A tyrosine sits near the middle of the site considered here, on a helical face that also carries a second tyrosine and a run of acidic side chains. The target is a WXG100-family protein from Eubacteriales, and the binder is a nanobody. All structures and binding outcomes below are computed predictions, with no measurement behind them.

Target sequence: MSESVIRKLDTSKMDAAIKAFSEGVKEYNNIRTTVKLATTNLFLDWSGKGRNAFEKDYEAIYIQLKDIEDILYELYNALVDGLSAYISSDEALNKKMTR

Starting nanobody: DVQLVESGGGLVQAGGSLRVSCAASGRTLRTYTIGWFRQAPGKEREFVAAINWGVGITYYADSVKGRFTISRDSAKNTVYLQMNSLKPEDTAVYYCAAVRGFRSRDIPIPSEYDYWGQGTQVTVSS

Modelled complex:
């Protein structure tokens, strides 16, 4: 097997890293939804102007939590696209080398 | 281009079970979210369930939580919706839809999805 130049990557290590990242995104999603459930349950037993003010602040913060989750998904997509690009380039080089 | 083909619809008695399938082709789904929507006669298309293919996060409408399960089979490039404890209110055309990227909303919106199947009819009789 010929050794790759500077572009060759261990795709099994890249795939493992992508899987680890996806587990992190999933854990973030679990935290965000747990916070939403706990807050929703709090609102069931709470009334008054203080509750309404907190609910407004929470909704704004919750939007920010969802934005962070979307950013994490964008990073996941970039990692997957990067791996796919490396695999395609490596296959093309390998094909030329075996002709 | 992602192409989606639904199957598995049919007539079932209330309290019964049915599984619908969405076979995807055209590209890898690893960066896609696949969802099920349904439309009853005279109503707007509404969200049922979705799964982010690569990460495995699932989403459910409140009306189906505990009764429906969304899952995927990577070898067949297919998403399943297992529907248990069916009610007449579940009668609708079920559509499979896909979008590249992620939707972090609790209730996905149909306009966010780029690819749609032709639908499969599910009818629940009392």
């Amino acid at each position: 097997m010929s050794e790759s130049v500077i572009r060759k990557l261990d795709t099994s290590k890249m795939d493992a890293a992508i899987k680890a990242f996806s587990e992190g995104v999933k854990e973030y999603n679990n935290i965000r939804t747990t916070v939403k459930l706990a807050t929703t349950n709090l609102f069931l037993d709470w009334s008054g102007k203080g509750r309404n003010a907190f609910e407004k602040d929470y909704e704004a913060i919750y939007i920010q939590l969802k934005d962070i989750e979307d950013i994490l998904y964008e990073l996941y997509n970039a990692l997957v696209d990067g791996l796919s690009a490396y695999i395609s380039s490596d296959e093309a080089l390998n094909k030329k080398m075996t002709r | 281009d992602v192409q989606l083909v639904e199957s598995g619809g049919g007539l079932v008695q209330a309290g019964g079970s049915l599984r619908v399938s969405c076979a995807a082709s055209g590209r890898t789904l690893r960066t896609y979210t696949i969802g099920w929507f349904r439309q009853a006669p005279g109503k707007e298309r509404e969200f049922v369930a979705a799964i982010n293919w690569g990460v495995g996060i699932t989403y459910y409408a409140d009306s189906v939580k505990g009764r429906f399960t969304i899952s995927r089979d990577s070898a067949k490039n297919t998403v399943y919706l297992q529907m248990n404890s069916l009610k007449p209110e579940d009668t609708a055309v079920y559509y499979c839809a896909a979008v590249r990227g992620f939707r972090s909303r609790d209730i996905p919106i149909p306009s966010e999805y780029d690819y749609w199947g032709q639908g499969t009819q599910v009818t629940v009789s009392s």

Residues are numbered sequentially along each chain, without an antibody numbering scheme. Each variant is built on the current lead and compared with it.

## Variant 1: G101H

G101H, in CDR3, ranks better than the starting design. The start has no reliable docked position, whereas the new His101 hydrogen bonds to target Glu74. Replacing flexible glycine with a side chain that can donate to a carboxylate plausibly helps settle the loop. This variant becomes the current lead.

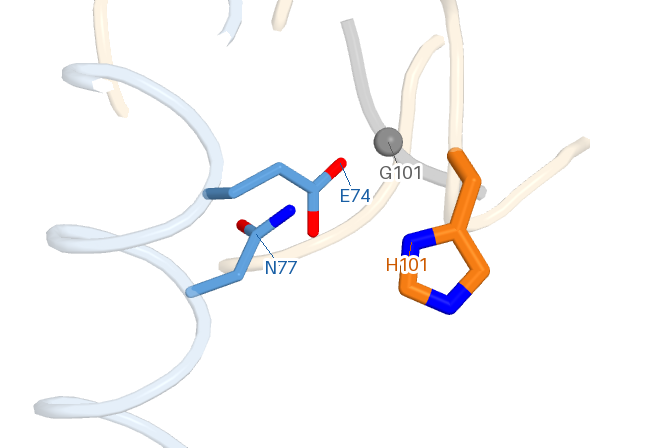
G101H near target Glu74 and Asn77, with the old residue in gray, the new one in orange and target residues in blue. Here and below, any dashes link polar atoms that lie close in one sampled model; the text follows the consensus of the predictions, so the two can differ.

## Variant 2: I109P

I109P, further along CDR3, brings a predicted gain and is kept. Neither isoleucine nor proline stays in touch with the target here. Elsewhere, binder His101 now packs against target Glu74, and the backbone of binder Arg105 hydrogen bonds to target Asp70. Proline restricts the backbone, so it may hold the loop in a useful shape.

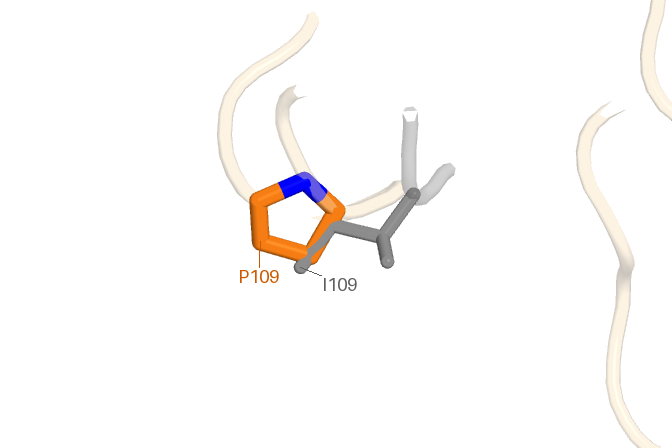
I109P, with no target residue close enough to be drawn.

## Variant 3: T31N

With T31N in CDR1, predicted binding is much weaker. Binder Thr31 makes backbone hydrogen bonds to target Tyr73 and Asn77 and rests against Asn77 and Val80. The variant cannot be placed with confidence, so there are no new contacts to explain the loss. The current lead keeps threonine.

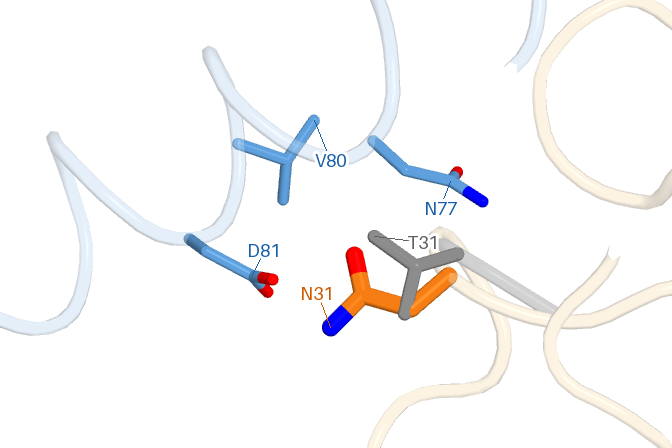
T31N laid onto the earlier design's pose, beside target Asn77, Val80 and Asp81.

## Variant 4: G54E

The predicted effect of G54E, in CDR2, is positive. Glycine only grazes target Ser22 and Tyr76, while glutamate lies against Tyr76 and hydrogen bonds to it. Its methylene groups suit an aromatic ring, and its carboxylate can accept a bond from a tyrosine hydroxyl. Glu54 joins the current lead.

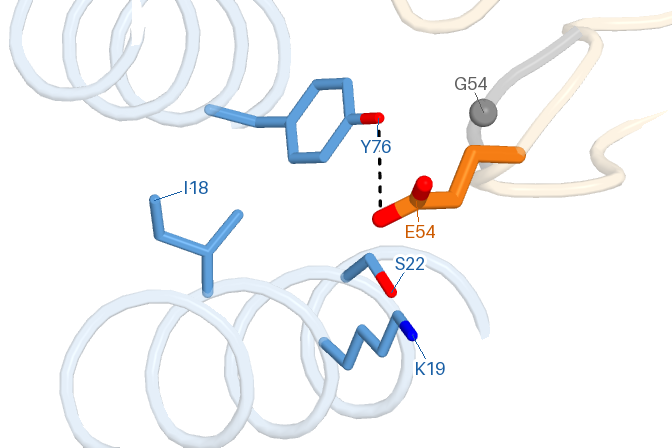
G54E among target Ile18, Lys19, Ser22 and Tyr76.

## Variant 5: S104R

S104R, in CDR3, ranks far worse and is dropped. Binder Ser104 hydrogen bonds to target Asp70 through both backbone and side chain. Arginine keeps only the backbone bond and forms no salt bridge, despite the acids nearby. With the backbone so close to the target, a long side chain may be hard to accommodate.

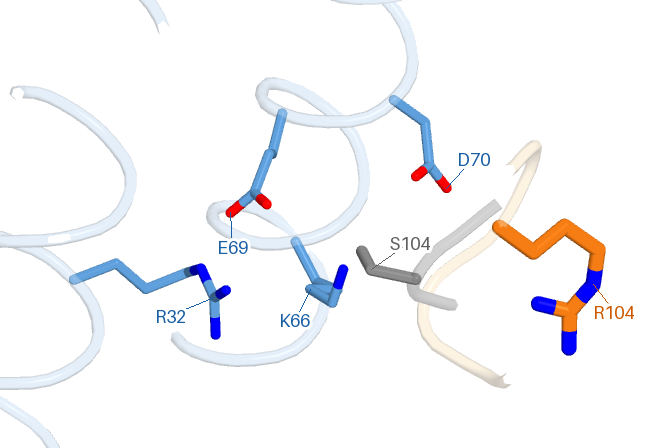
S104R near target Arg32, Lys66, Glu69 and Asp70.

## Variant 6: Y32L, G56Y, F102Y and S104I

Combining Y32L, G56Y, F102Y and S104I across the three CDRs gives a large predicted loss. In the current lead, Tyr32 brushes target Tyr73, Gly56 brushes Lys26, and Phe102 brushes Asp70 and Tyr73, while Ser104 hydrogen bonds to Asp70. The variant has no dependable pose. Added bulk at 56 or 104 could be responsible, but no substitution can be singled out, and none is kept.

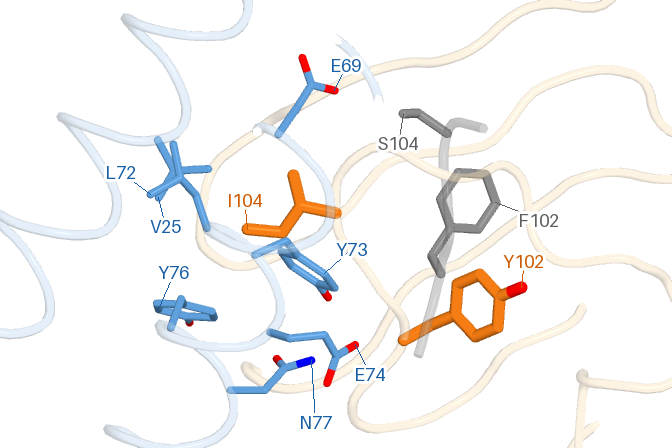
S104I and F102Y laid onto the earlier design's pose, near target Glu69, Tyr73 and Glu74.

## Variant 7: E54I

Predicted binding is far weaker with E54I. Binder Glu54 both packs and hydrogen bonds with target Tyr76, whereas the isoleucine variant finds no convincing placement. A branched hydrocarbon cannot supply that polar bond, which suggests that hydrophobic surface alone is insufficient here. Glutamate stays.

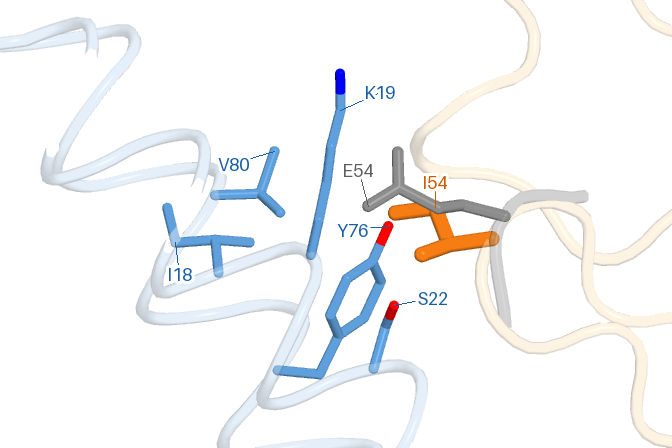
E54I laid onto the earlier design's pose, near target Ile18, Ser22 and Tyr76.

## Variant 8: R100N

R100N, in CDR3, has a strongly negative predicted effect. Binder Arg100 forms a salt bridge with target Asp81, but the shorter, neutral asparagine makes no lasting contact. Binder Thr31 also loses its backbone bond to target Tyr73, and binder Val55 comes away from Ser22 and Lys26. The salt bridge seems to help position the other loops too, and Arg100 is retained.

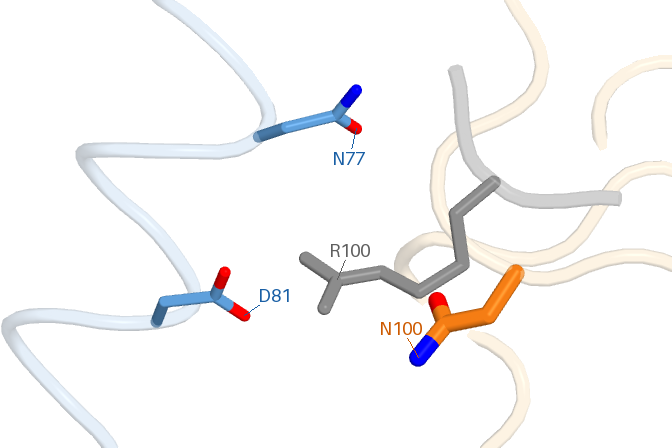
R100N beside target Asn77 and Asp81.

## Variant 9: T31N, N52S, S104A and I107Y

Together, T31N, N52S, S104A and I107Y rank better, and all four enter the current lead. Binder Asn31 keeps the backbone bond to target Tyr73 and the packing on Val80. It trades packing on Asn77 for Tyr76 and adds hydrogen bonds to Asn77 and Asp81, which suit an amide. Binder Arg30 also gains contact with target Ile18.

Binder Ser52 only skims target Tyr73, where asparagine packed, and binder Thr33 loses its hydrogen bond to that tyrosine. Ala104 keeps just the backbone bond to target Asp70, and position 107 still has no stable contact. No single substitution can take the credit. T31N alone gave a large predicted loss in an earlier background, so its effect evidently depends on the surrounding sequence.

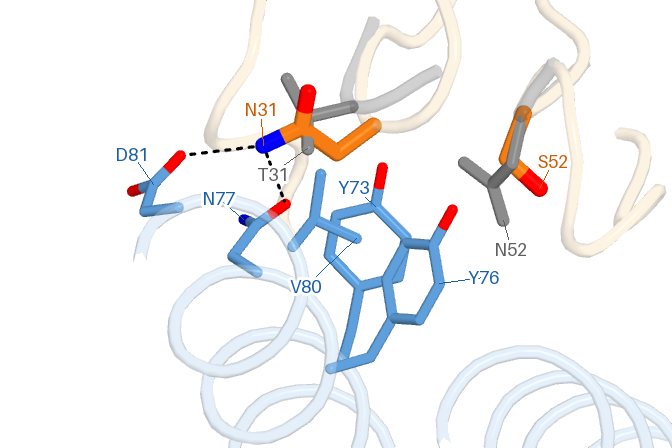
T31N and N52S with target Tyr73, Tyr76, Asn77, Val80 and Asp81.

## Variant 10: R30V

R30V, in CDR1, is a predicted loss and is set aside. Valine preserves the backbone bond to target Tyr76 and the packing on Val80, but gives up arginine's salt bridge to Asp15 and its contact with Ile18. Binder Asn31 also stops packing on Tyr76, and Glu54 loses its hydrogen bond there. Valine appears too short, as well as uncharged, to link the two target helices.

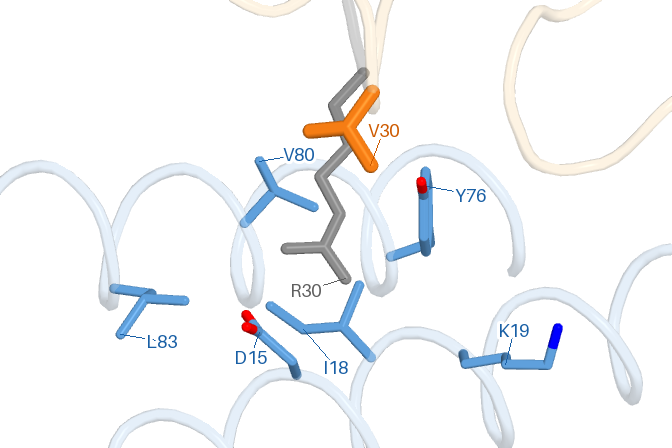
R30V near target Asp15, Ile18, Tyr76 and Val80.

## Variant 11: R30K

R30K also ranks worse, so arginine remains. Despite its charge, lysine misses target Asp15 and Ile18 just as valine does, and the same neighboring contacts with Tyr76 disappear. Binder Asn31 and His101 gain contacts with target Asn77 without making up the difference. Arginine's longer reach and broad guanidinium group probably matter beyond charge alone.

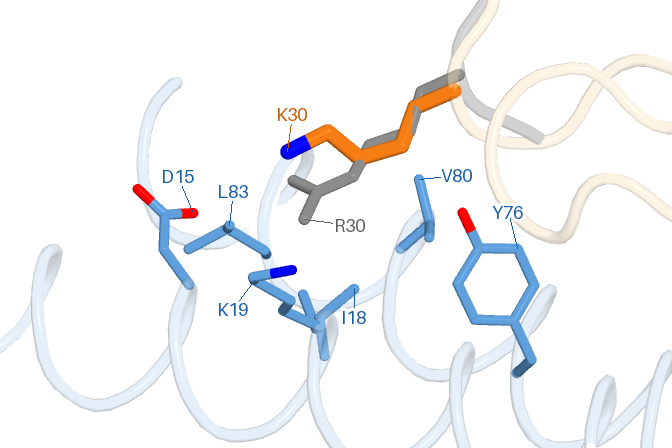
R30K near target Asp15, Ile18, Tyr76 and Val80.

## Variant 12: E54D

For E54D, predicted binding is much weaker, and the current lead is unchanged. Aspartate still packs and hydrogen bonds with target Tyr76, but binder Asn31 loses its packing on that ring and binder Arg105 its packing on target Asp67. The shorter side chain may shift the nanobody to reach its partner, although the contacts do not fully explain so large a drop.

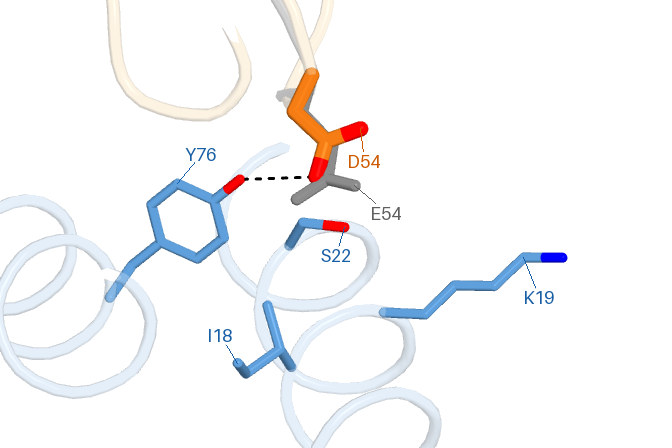
E54D among target Ile18, Lys19, Ser22 and Tyr76.

## Variant 13: Y59L

The predicted effect of Y59L, in CDR2, is negative, and it is not adopted. Tyrosine has only a glancing contact with target Glu69, and leucine has no steady one. Binder Ser52 and Phe102 gain packing on target Tyr73, and Asn31 on Asn77, but His101 loses its hold on target Glu74. Tyr59 may therefore act indirectly, by supporting the arrangement of the loops.

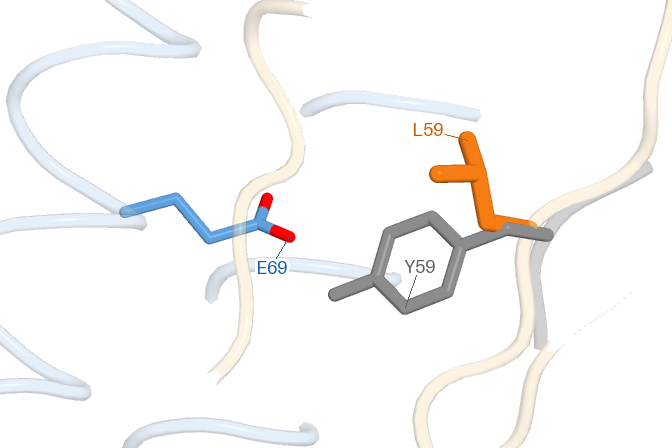
Y59L beside target Glu69.

## Variant 14: N31K

N31K ranks worse than the current lead, which keeps asparagine. Lysine forms a salt bridge with target Asp81 and packs along Asn77, Val80 and Asp81. It forfeits the hydrogen bonds to Tyr73 and Asn77 and the packing on Tyr76, while binder Arg30 leaves target Ile18 and His101 leaves Glu74. The new charge pair apparently cannot repay that disruption.

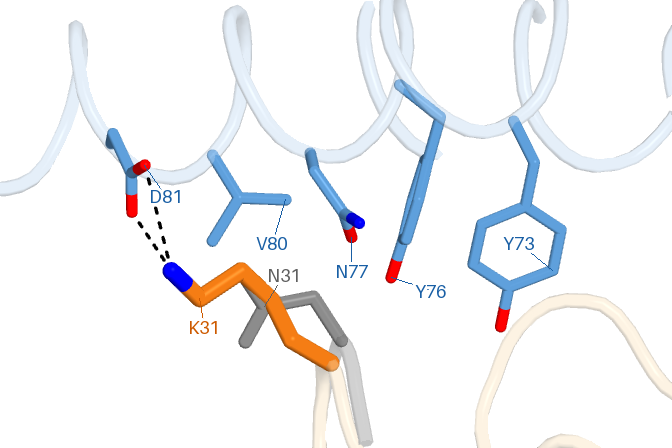
N31K with target Tyr73, Tyr76, Asn77, Val80 and Asp81.

## Variant 15: S52T

S52T, in CDR2, weakens predicted binding and is discarded. Threonine packs against target Tyr73, which serine hardly reaches, and new contacts include a salt bridge from binder Arg105 to target Asp70. However, binder Asn31 and Arg100 lose their backbone bonds to Tyr73 and Asn77, respectively, and binder Ile57 leaves target Lys26. The added methyl group may nudge the interface out of alignment.

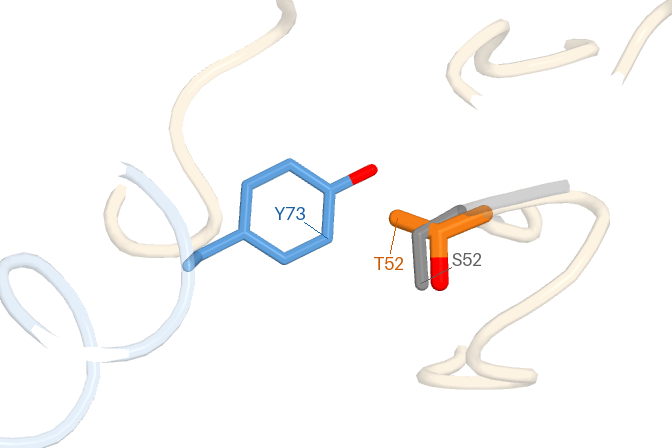
S52T beside target Tyr73.

## Variant 16: A104G

A104G produces a large predicted loss, so alanine stays. The backbone bond to target Asp70 survives, and binder Ser52, Glu54 and His101 pick up some packing. Meanwhile, binder Arg105 leaves target Ile63, Ile57 leaves Lys26, and Asn31 loses its backbone bond to Tyr73. Glycine probably gives this stretch of CDR3 too much freedom.

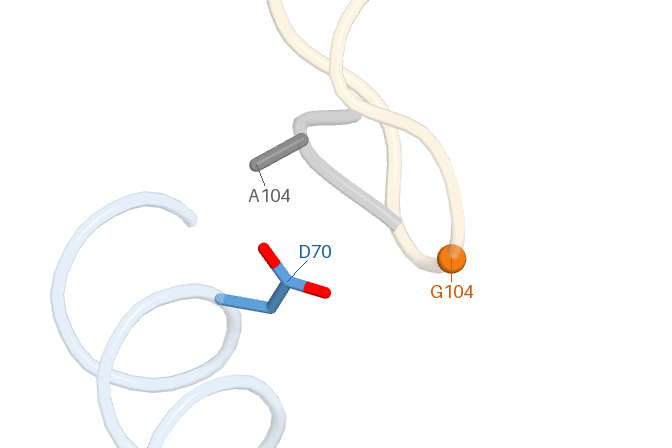
A104G beside target Asp70, with the old binder laid onto the new pose.

## Variant 17: S52V

S52V ranks far worse and is not carried forward. Valine packs on target Tyr73, and binder Arg103 gains contact with Asp70. In exchange, binder Val55 loses Tyr73, and Asn31 loses its packing on Tyr76 and its hydrogen bond to Asn77. Valine and threonine both branch next to the backbone, which may crowd this spot, and valine also lacks a polar group.

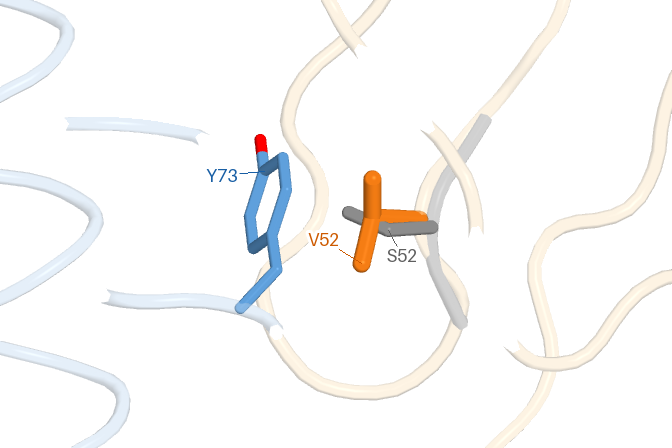
S52V beside target Tyr73.

## Variant 18: E54F, V55D, I57L and R105M

With E54F, V55D, I57L and R105M together, predicted binding is far weaker, and none is kept. No trustworthy pose remains. In the current lead, Glu54 bonds to target Tyr76, Val55 nestles among Ser22, Val25, Lys26, Tyr73 and Tyr76, and Ile57 lies against Val25, Lys26 and Asn29. Binder Arg105 packs on target Ile63 and forms a salt bridge with Asp67. Putting a charge into Val55's largely nonpolar surroundings and removing polar partners at 54 and 105 are all plausible costs, but they cannot be separated.

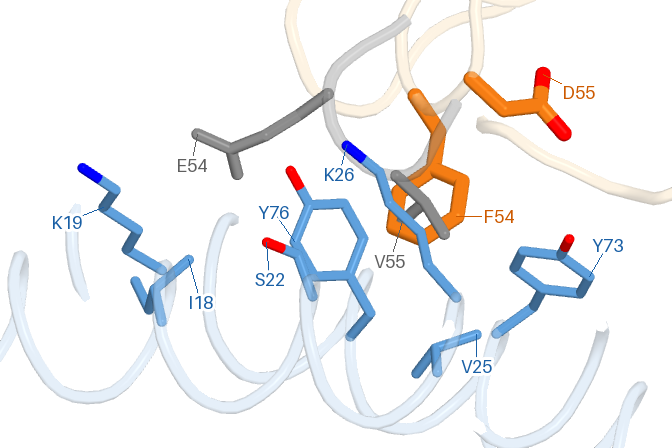
E54F and V55D laid onto the earlier design's pose, near target Ser22, Val25, Lys26, Tyr73 and Tyr76.

## What the predictions favor

The best design overall is variant 9, which carries T31N, N52S, G54E, G101H, S104A, I107Y and I109P. It ranks far better than the start and has a confidently modelled interface.

Final nanobody: DVQLVESGGGLVQAGGSLRVSCAASGRTLRNYTIGWFRQAPGKEREFVAAISWEVGITYYADSVKGRFTISRDSAKNTVYLQMNSLKPEDTAVYYCAAVRHFRARDYPPPSEYDYWGQGTQVTVSS

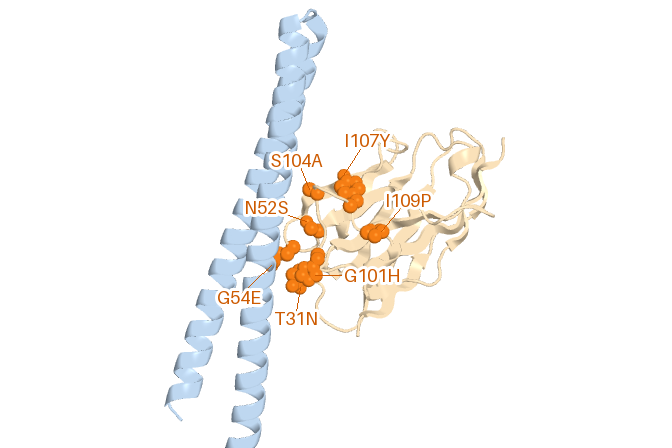
The final complex, with the target in pale blue, the binder in pale orange and side chains that differ from the start as orange spheres.

The predictions favor a binder that covers target Tyr73 and Tyr76 and pairs with the surrounding acids. Arginine is preferred at binder position 30, reaching Asp15, and at 100, reaching Asp81. Binder His101 supplies a partner for Glu74, and Glu54 has the length and polarity to engage Tyr76. Asn31 bonds to Asn77 and Asp81, though it is favored only in the later sequence context.

Binder Val55 and Ile57 provide nonpolar packing around target Val25 and Lys26, and Arg105 pairs with Asp67, but none of these was varied alone. Position 104 suits a small residue, alanine or serine, with its backbone bonded to target Asp70. Pro109 and Tyr59 seem to help indirectly.

The predictions argue against branching at 52, glycine or bulk at 104, a shorter or nonpolar side chain at 54, and lysine at 30 or 31. Even conservative substitutions can disturb distant contacts, so a new contact is worth having only if the rest of the modelled interface holds.